Tuning a minibinder against a putative CPR2 hydrolase

A lone tryptophan sat in one strand of the binding site, among hydrophobic neighbors and a scattering of lysines and glutamates. It belonged to a putative hydrolase from Bacteria division CPR2, whose sequence here may be just one domain. The structures were all modeled, so every effect on binding should be read as a prediction rather than a measurement.

The target: MKFAVATKAVILNPKGEVLILVKSNKDEINPKTADIPGGRLKFSEKIEDCLKREIEEETSIKEINIIAPSKTWSLIKDDMHLVGITFAVTTNTYEVKTSFEHESFSWLSPEEILESNLSDWIKEEVRAALKIASQN

The starting 91-residue minibinder: QTPAEIQRDLQREARKKMIKLLKVSYVALGYDPENKALRINYIEKDDKDGNINTIDLPATPAEAGGGDADDDEVFIALLRRFIDLLDELAQ

In silico complex, binder last:
Amino acid sequence: MKFAVATKAVILNPKGEVLILVKSNKDEINPKTADIPGGRLKFSEKIEDCLKREIEEETSIKEINIIAPSKTWSLIKDDMHLVGITFAVTTNTYEVKTSFEHESFSWLSPEEILESNLSDWIKEEVRAALKIASQN
Amino acid sequence: QTPAEIQRDLQREARKKMIKLLKVSYVALGYDPENKALRINYIEKDDKDGNINTIDLPATPAEAGGGDADDDEVFIALLRRFIDLLDELAQ
Repeated sequence: MKFAVATKAVILNPKGEVLILVKSNKDEINPKTADIPGGRLKFSEKIEDCLKREIEEETSIKEINIIAPSKTWSLIKDDMHLVGITFAVTTNTYEVKTSFEHESFSWLSPEEILESNLSDWIKEEVRAALKIASQN
Repeated sequence: QTPAEIQRDLQREARKKMIKLLKVSYVALGYDPENKALRINYIEKDDKDGNINTIDLPATPAEAGGGDADDDEVFIALLRRFIDLLDELAQ
């Protein structure tokens, strides 16, 4: 039985589009599923440092502005209780280079996401992040 | 098999595969450097379960530069051919 903490990001580009990733078909847990950037906190790592590190590792995006936490969540998978914090994030770039963990990406407007058949959890994350971004 | 014959066969297969993209609710693009292929992830418009499907479009010999083009060059060339094909099919 283990606990872990994860960070995730709804990243908005200058056009207000959201970055959506697709997990690699080689992912052992959730292959070929839609995703947003993020990953697990390392021991002694600050939460915002984790977020910046995971974003850079997964997308090559280095310069970001963290607005605020937008949503908390938790899940239990196998022997892990994972607690997560999603942040609303902006960036000034459109350039993305995915890591091996993801096989494709897209920039989508919130309208395109909400009208798509993407998973409901992604839509809920996007709605929460947009609410936070509109307050700032 | 000549490079021209390979290119013709690859283009024919690309057209056949890409017809699916005329009716999608989601599309995302990536590059597979191991296979020098454009990866297209999509969700069919009428698929309410949101299953992600994949089309892989391998580079032609010209796009691969006979094996000498770097990954960014191959990816850009694949994107250009993908866009041209999608426009052709949408007419």

A script chose the mutations, making each step on the best design so far, called the baseline.

1. The first step changed the binder's arginine 39 to glutamine, in the second strand, where it had formed a salt bridge with target Glu103. The predicted call: binding was up, and Gln39 entered the baseline. The glutamine only brushed Glu103 and Ser104, but the binder's first helix gained contacts with target Lys15, Tyr94 and Glu95, while some on the first strand lapsed. A shorter, neutral side chain may have let the binder settle differently.

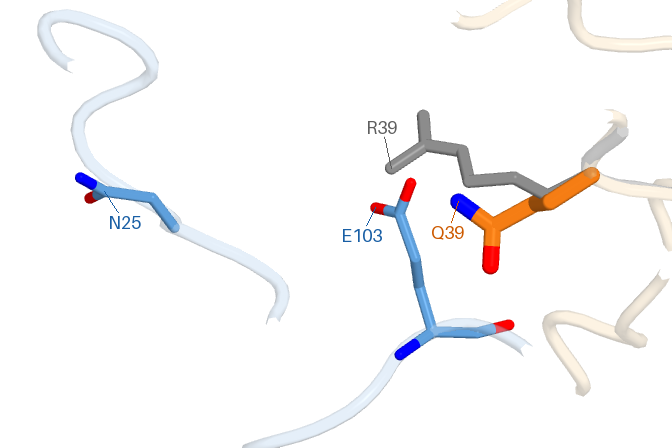
Arginine 39 to glutamine near target Asn25 and Glu103, with the old side chain gray, the new one orange and target residues blue. Only one of the repeated predictions is pictured each time, with dashes for its possible hydrogen bonds; some don't hold up in repeat predictions, and the text doesn't count them.

2. Next came leucine 29 to valine and glycine 30 to glutamate, in the binder's first strand. Both old residues had grazed the target strand running from Glu103 to Phe105. The computed call was far worse, and the pair was dropped. The variant could not be placed reliably on the target. Glutamate may have crowded a spot suited to glycine or repelled Glu103, though valine's branched shape could also have been responsible.

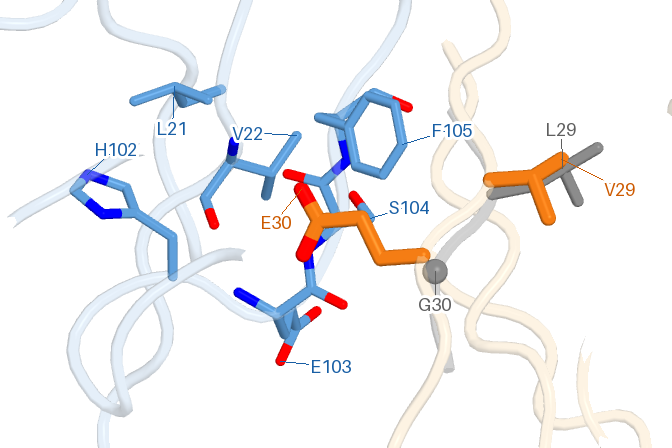
Leucine 29 to valine and glycine 30 to glutamate, laid onto the earlier pose beside target Val22 and His102 through Phe105.

3. This step changed glutamate 44 to leucine, in the binder's second strand, and aspartate 47 to threonine, in the following loop. Each had hydrogen-bonded through its backbone to target Asn117. With these introduced, predicted affinity fell sharply, and the baseline stayed. Both bonds gave way to faint contact. Side chains can influence how a loop folds, so either mutation might have pulled the backbone out of position.

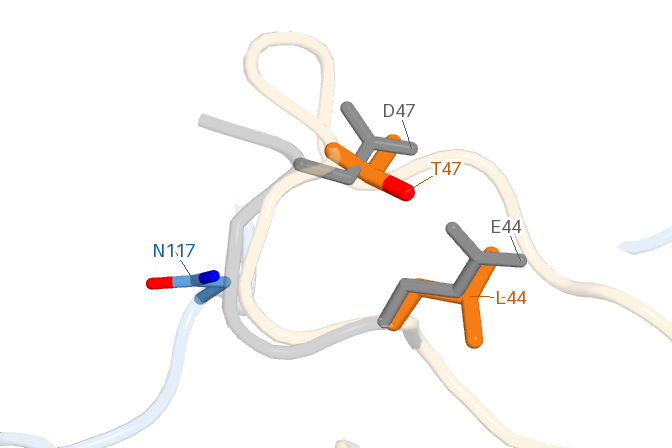
Glutamate 44 to leucine and aspartate 47 to threonine, with target Asn117.

4. In the binder's first helix, changing arginine 8 to tyrosine replaced a residue that lay against target Lys15 and Tyr94 and formed a salt bridge with Glu17. Modeled binding went up by a wide margin, and Tyr8 joined the baseline. The tyrosine kept those neighbors, hydrogen-bonded to Glu17 and also reached Trp107. Its ring probably suited this partly aromatic patch, with the hydroxyl still giving the glutamate a polar partner.

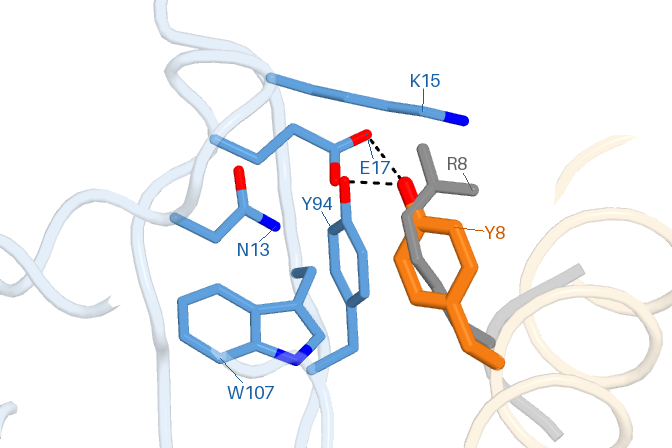
Arginine 8 to tyrosine among target Asn13, Lys15, Glu17, Tyr94 and Trp107.

5. Aspartate 46 to serine altered a binder loop residue that had only skimmed target Asn117. The predicted call was no difference, and the baseline stood. Serine made no lasting contact, suggesting that this side chain contributed little despite its place beside the loop's hydrogen bonds.

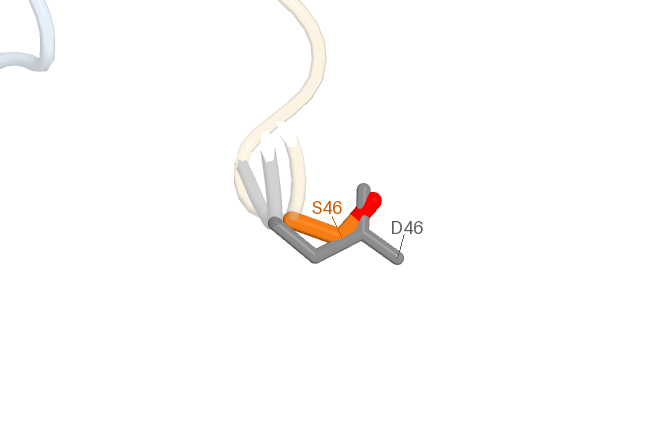
Aspartate 46 to serine, with no target residue near enough to draw.

6. Tyrosine 8 to glutamine revisited the helix position nestled among target Lys15, Glu17, Tyr94 and Trp107. With glutamine there, computed affinity dropped steeply, so tyrosine remained. Glutamine still met Tyr94 and Trp107 but lost Lys15 and Glu17, and the backbone bond between binder Leu29 and target Phe105 disappeared too. Since arginine had also done worse, the likely lesson was that this patch preferred a rigid ring with a polar tip to a flexible chain.

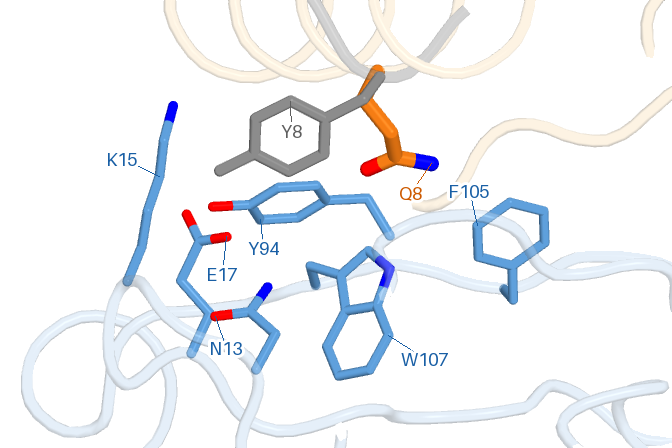
Tyrosine 8 to glutamine near target Lys15, Glu17, Tyr94, Phe105 and Trp107.

7. Glutamate 34 to phenylalanine put a ring on a binder loop that had been in light contact with target Lys26. Binding was predicted to be flat, and the mutation was left behind. The ring found no steady partner, presumably because this edge of the interface offered nowhere to bury it.

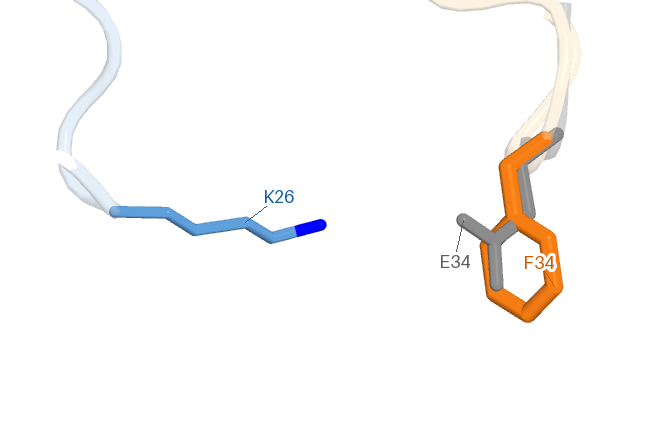
Glutamate 34 to phenylalanine, with target Lys26.

8. Back in the binder's first helix, lysine 16 to arginine kept the charge of a residue that had formed a salt bridge with target Glu112. The modeled call was little difference, so Lys16 stayed. Arginine made only glancing contact with Glu112, which suggested that the original bridge had been worth little.

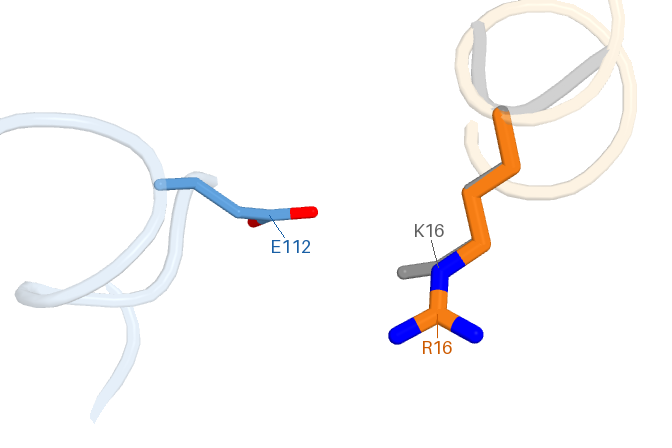
Lysine 16 to arginine, with target Glu112.

9. Aspartate 72 to tyrosine, in the binder's second helix, replaced the salt-bridge partner of target Lys97. With the tyrosine introduced, predicted affinity held steady, and the baseline was unchanged. The new residue rested against target Glu95 and hydrogen-bonded to it, while binder Tyr8 lost some packing with Glu17. The gains and losses may simply have canceled.

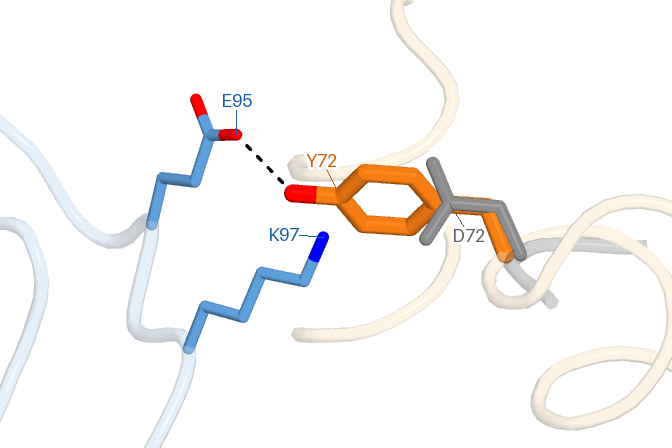
Aspartate 72 to tyrosine, with target Glu95 and Lys97.

10. This step paired arginine 12 to leucine, in the binder's first helix, with threonine 54 to isoleucine, in its third strand. The arginine had been at the fringe of target Glu17, and the threonine had hydrogen-bonded to Lys32. Computed binding was down, and neither was kept. Leucine had no stable contact, while isoleucine lay against Asn25, Lys32 and Glu103 without the hydrogen bond. Putting hydrocarbon among polar groups may have been costly, but neither mutation was tried alone.

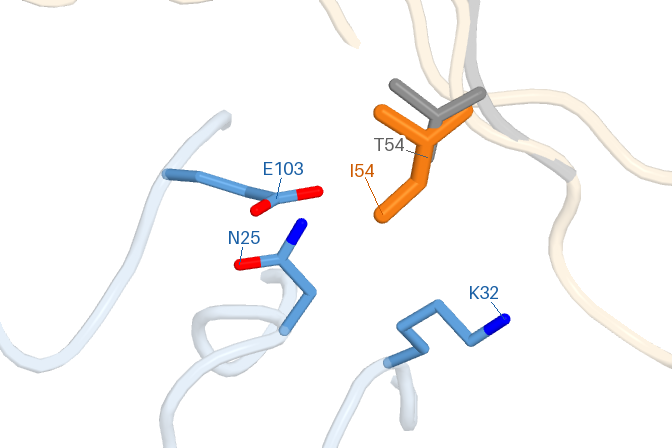
Threonine 54 to isoleucine among target Asn25, Lys32 and Glu103.

11. Glutamate 34 to glutamine removed the charge from the binder loop residue loosely touching target Lys26. Again the predicted call was no difference, and Glu34 remained. Like phenylalanine, glutamine held no steady contact. With acid, amide and ring all faring alike, this position seemed largely indifferent to chemistry.

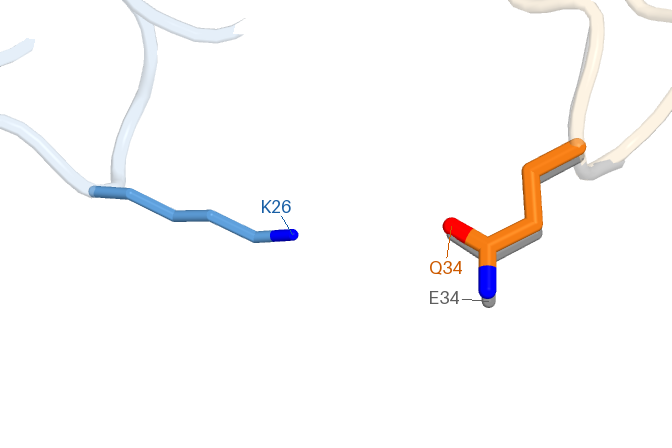
Glutamate 34 to glutamine, with target Lys26.

12. Lysine 45 to aspartate reversed the charge of a binder loop residue whose backbone hydrogen-bonded to target Asn117. With that swap, modeled affinity stayed about level, and the baseline kept its lysine. Aspartate made the same bond, which probably explained the tolerance, since the interaction did not use the side chain.

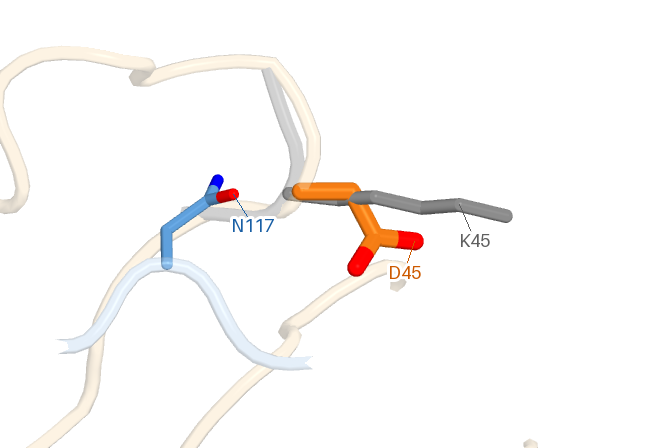
Lysine 45 to aspartate, with target Asn117.

13. The binder's first strand received tyrosine 26 to phenylalanine and leucine 29 to methionine. The tyrosine had sat against target Ile20, Val22, Leu108 and Leu118 and hydrogen-bonded to Ser106, while the leucine shared a backbone bond with Phe105. The prediction was that binding went up, and both entered the baseline. Phenylalanine kept the hydrophobic contacts without the Ser106 bond, and methionine preserved the backbone pairing. Binder Val27 now bonded to Ser106 through its backbone, and Ala28 reached Ser104. Losing the hydroxyl may have let the strands fit more closely, though the credit belonged to the pair.

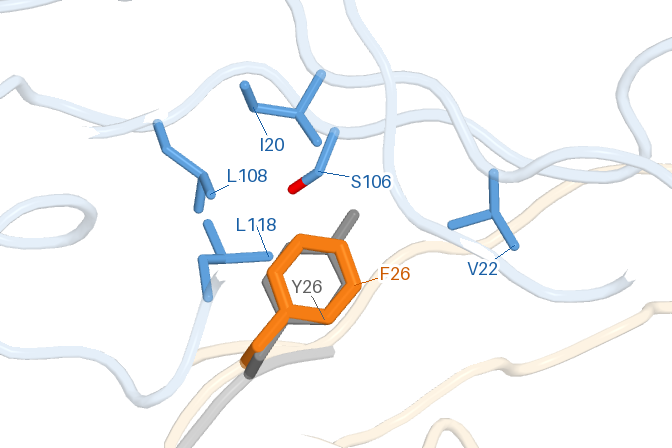
Tyrosine 26 to phenylalanine among target Ile20, Val22, Ser106, Leu108 and Leu118.

14. Valine 27 to asparagine changed the binder strand residue whose backbone now bonded to target Ser106. The computed call was essentially no difference, and valine stayed. Asparagine retained the bond, so the target apparently depended on the main chain here and cared little about side-chain polarity.

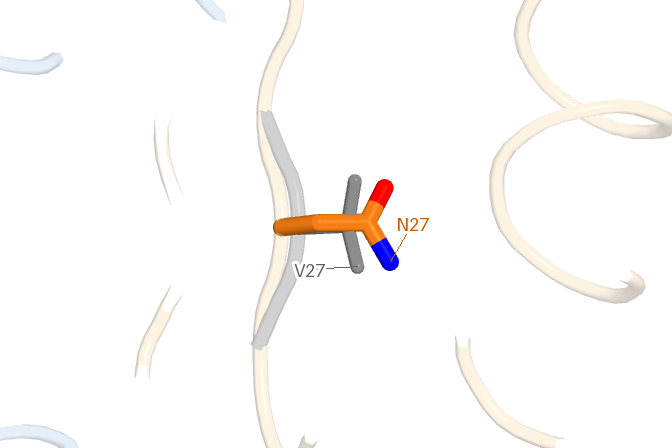
Valine 27 to asparagine, with no target residue close enough to show.

15. Methionine 29 to phenylalanine enlarged the binder residue paired backbone to backbone with target Phe105. With the ring introduced, predicted affinity held steady, so Met29 remained. The pairing survived, as it had with both leucine and methionine, suggesting that several large hydrophobic side chains could serve.

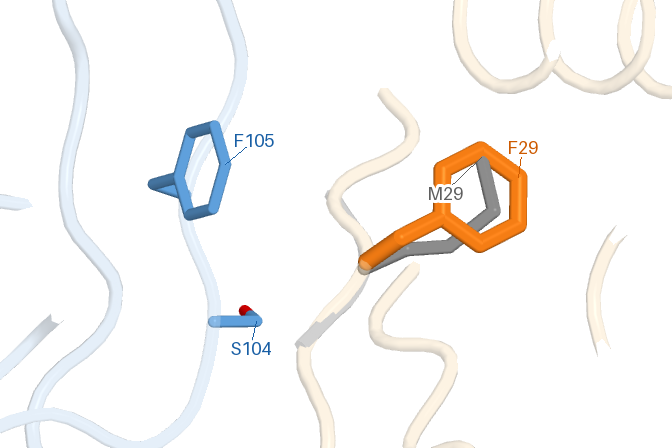
Methionine 29 to phenylalanine, with target Ser104 and Phe105.

16. Asparagine 41 to aspartate, in the binder's second strand, came with isoleucine 52 to valine, in a loop. The asparagine had touched target Val22 and hydrogen-bonded to Glu103 and Ser104, and the isoleucine had covered Val22, Lys32, Thr33 and Ala34. Modeled binding was flat, and neither was adopted. Aspartate kept the Ser104 bond and gained a salt bridge with Lys32, but sat near the like-charged Glu103. The smaller valine reached only Lys32. The new attraction may have offset the repulsion and lost packing.

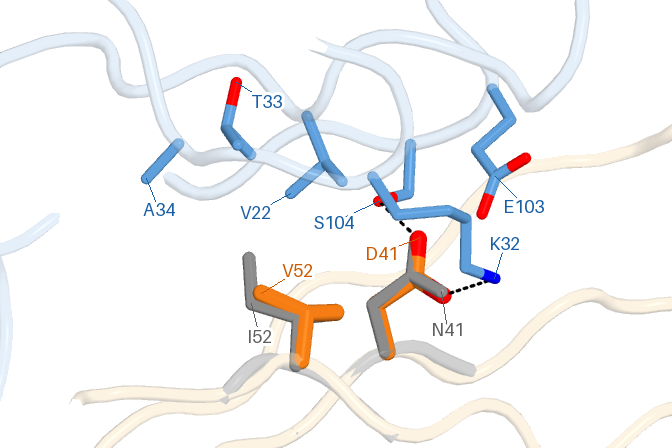
Asparagine 41 to aspartate and isoleucine 52 to valine, with target Val22, Lys32, Thr33, Ala34, Glu103 and Ser104.

The best design was the baseline from step 13, carrying Tyr8, Phe26, Met29 and Gln39. It had a confidently modeled interface and was predicted to bind far better than the start.

Its sequence: QTPAEIQYDLQREARKKMIKLLKVSFVAMGYDPENKALQINYIEKDDKDGNINTIDLPATPAEAGGGDADDDEVFIALLRRFIDLLDELAQ

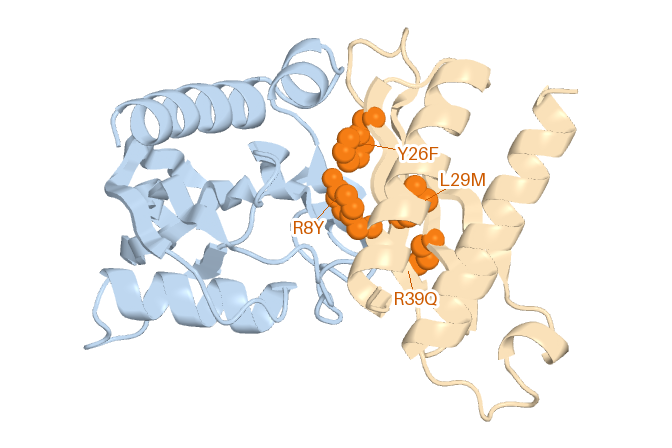
The final complex, with the target pale blue, the binder pale orange and side chains that differ from the start as orange spheres.

For this target, the predictions favored aromatic anchors on either side of a paired strand. Binder position 8 did best with tyrosine, which lay against target Tyr94 and Trp107 and bonded to Glu17. At position 26, phenylalanine covered the target's Ile20, Val22, Leu108 and Leu118, and was favored together with methionine at 29. Binder positions 27 and 29 supplied backbone bonds to target Ser106 and Phe105 and allowed some variety of side chain. At binder position 39, neutral glutamine was preferred to arginine.

The models also favored keeping the binder's Gly30, its polar Thr54 and the shape of the stretch from Glu44 to Asp47 that held target Asn117, although that evidence came from paired mutations. The changes to avoid were flexible polar residues at position 8 and the pairs tried at 29 and 30, 44 and 47, and 12 and 54. Swapping the charged side chains at binder positions 16, 34, 45, 46 and 72 made little predicted difference.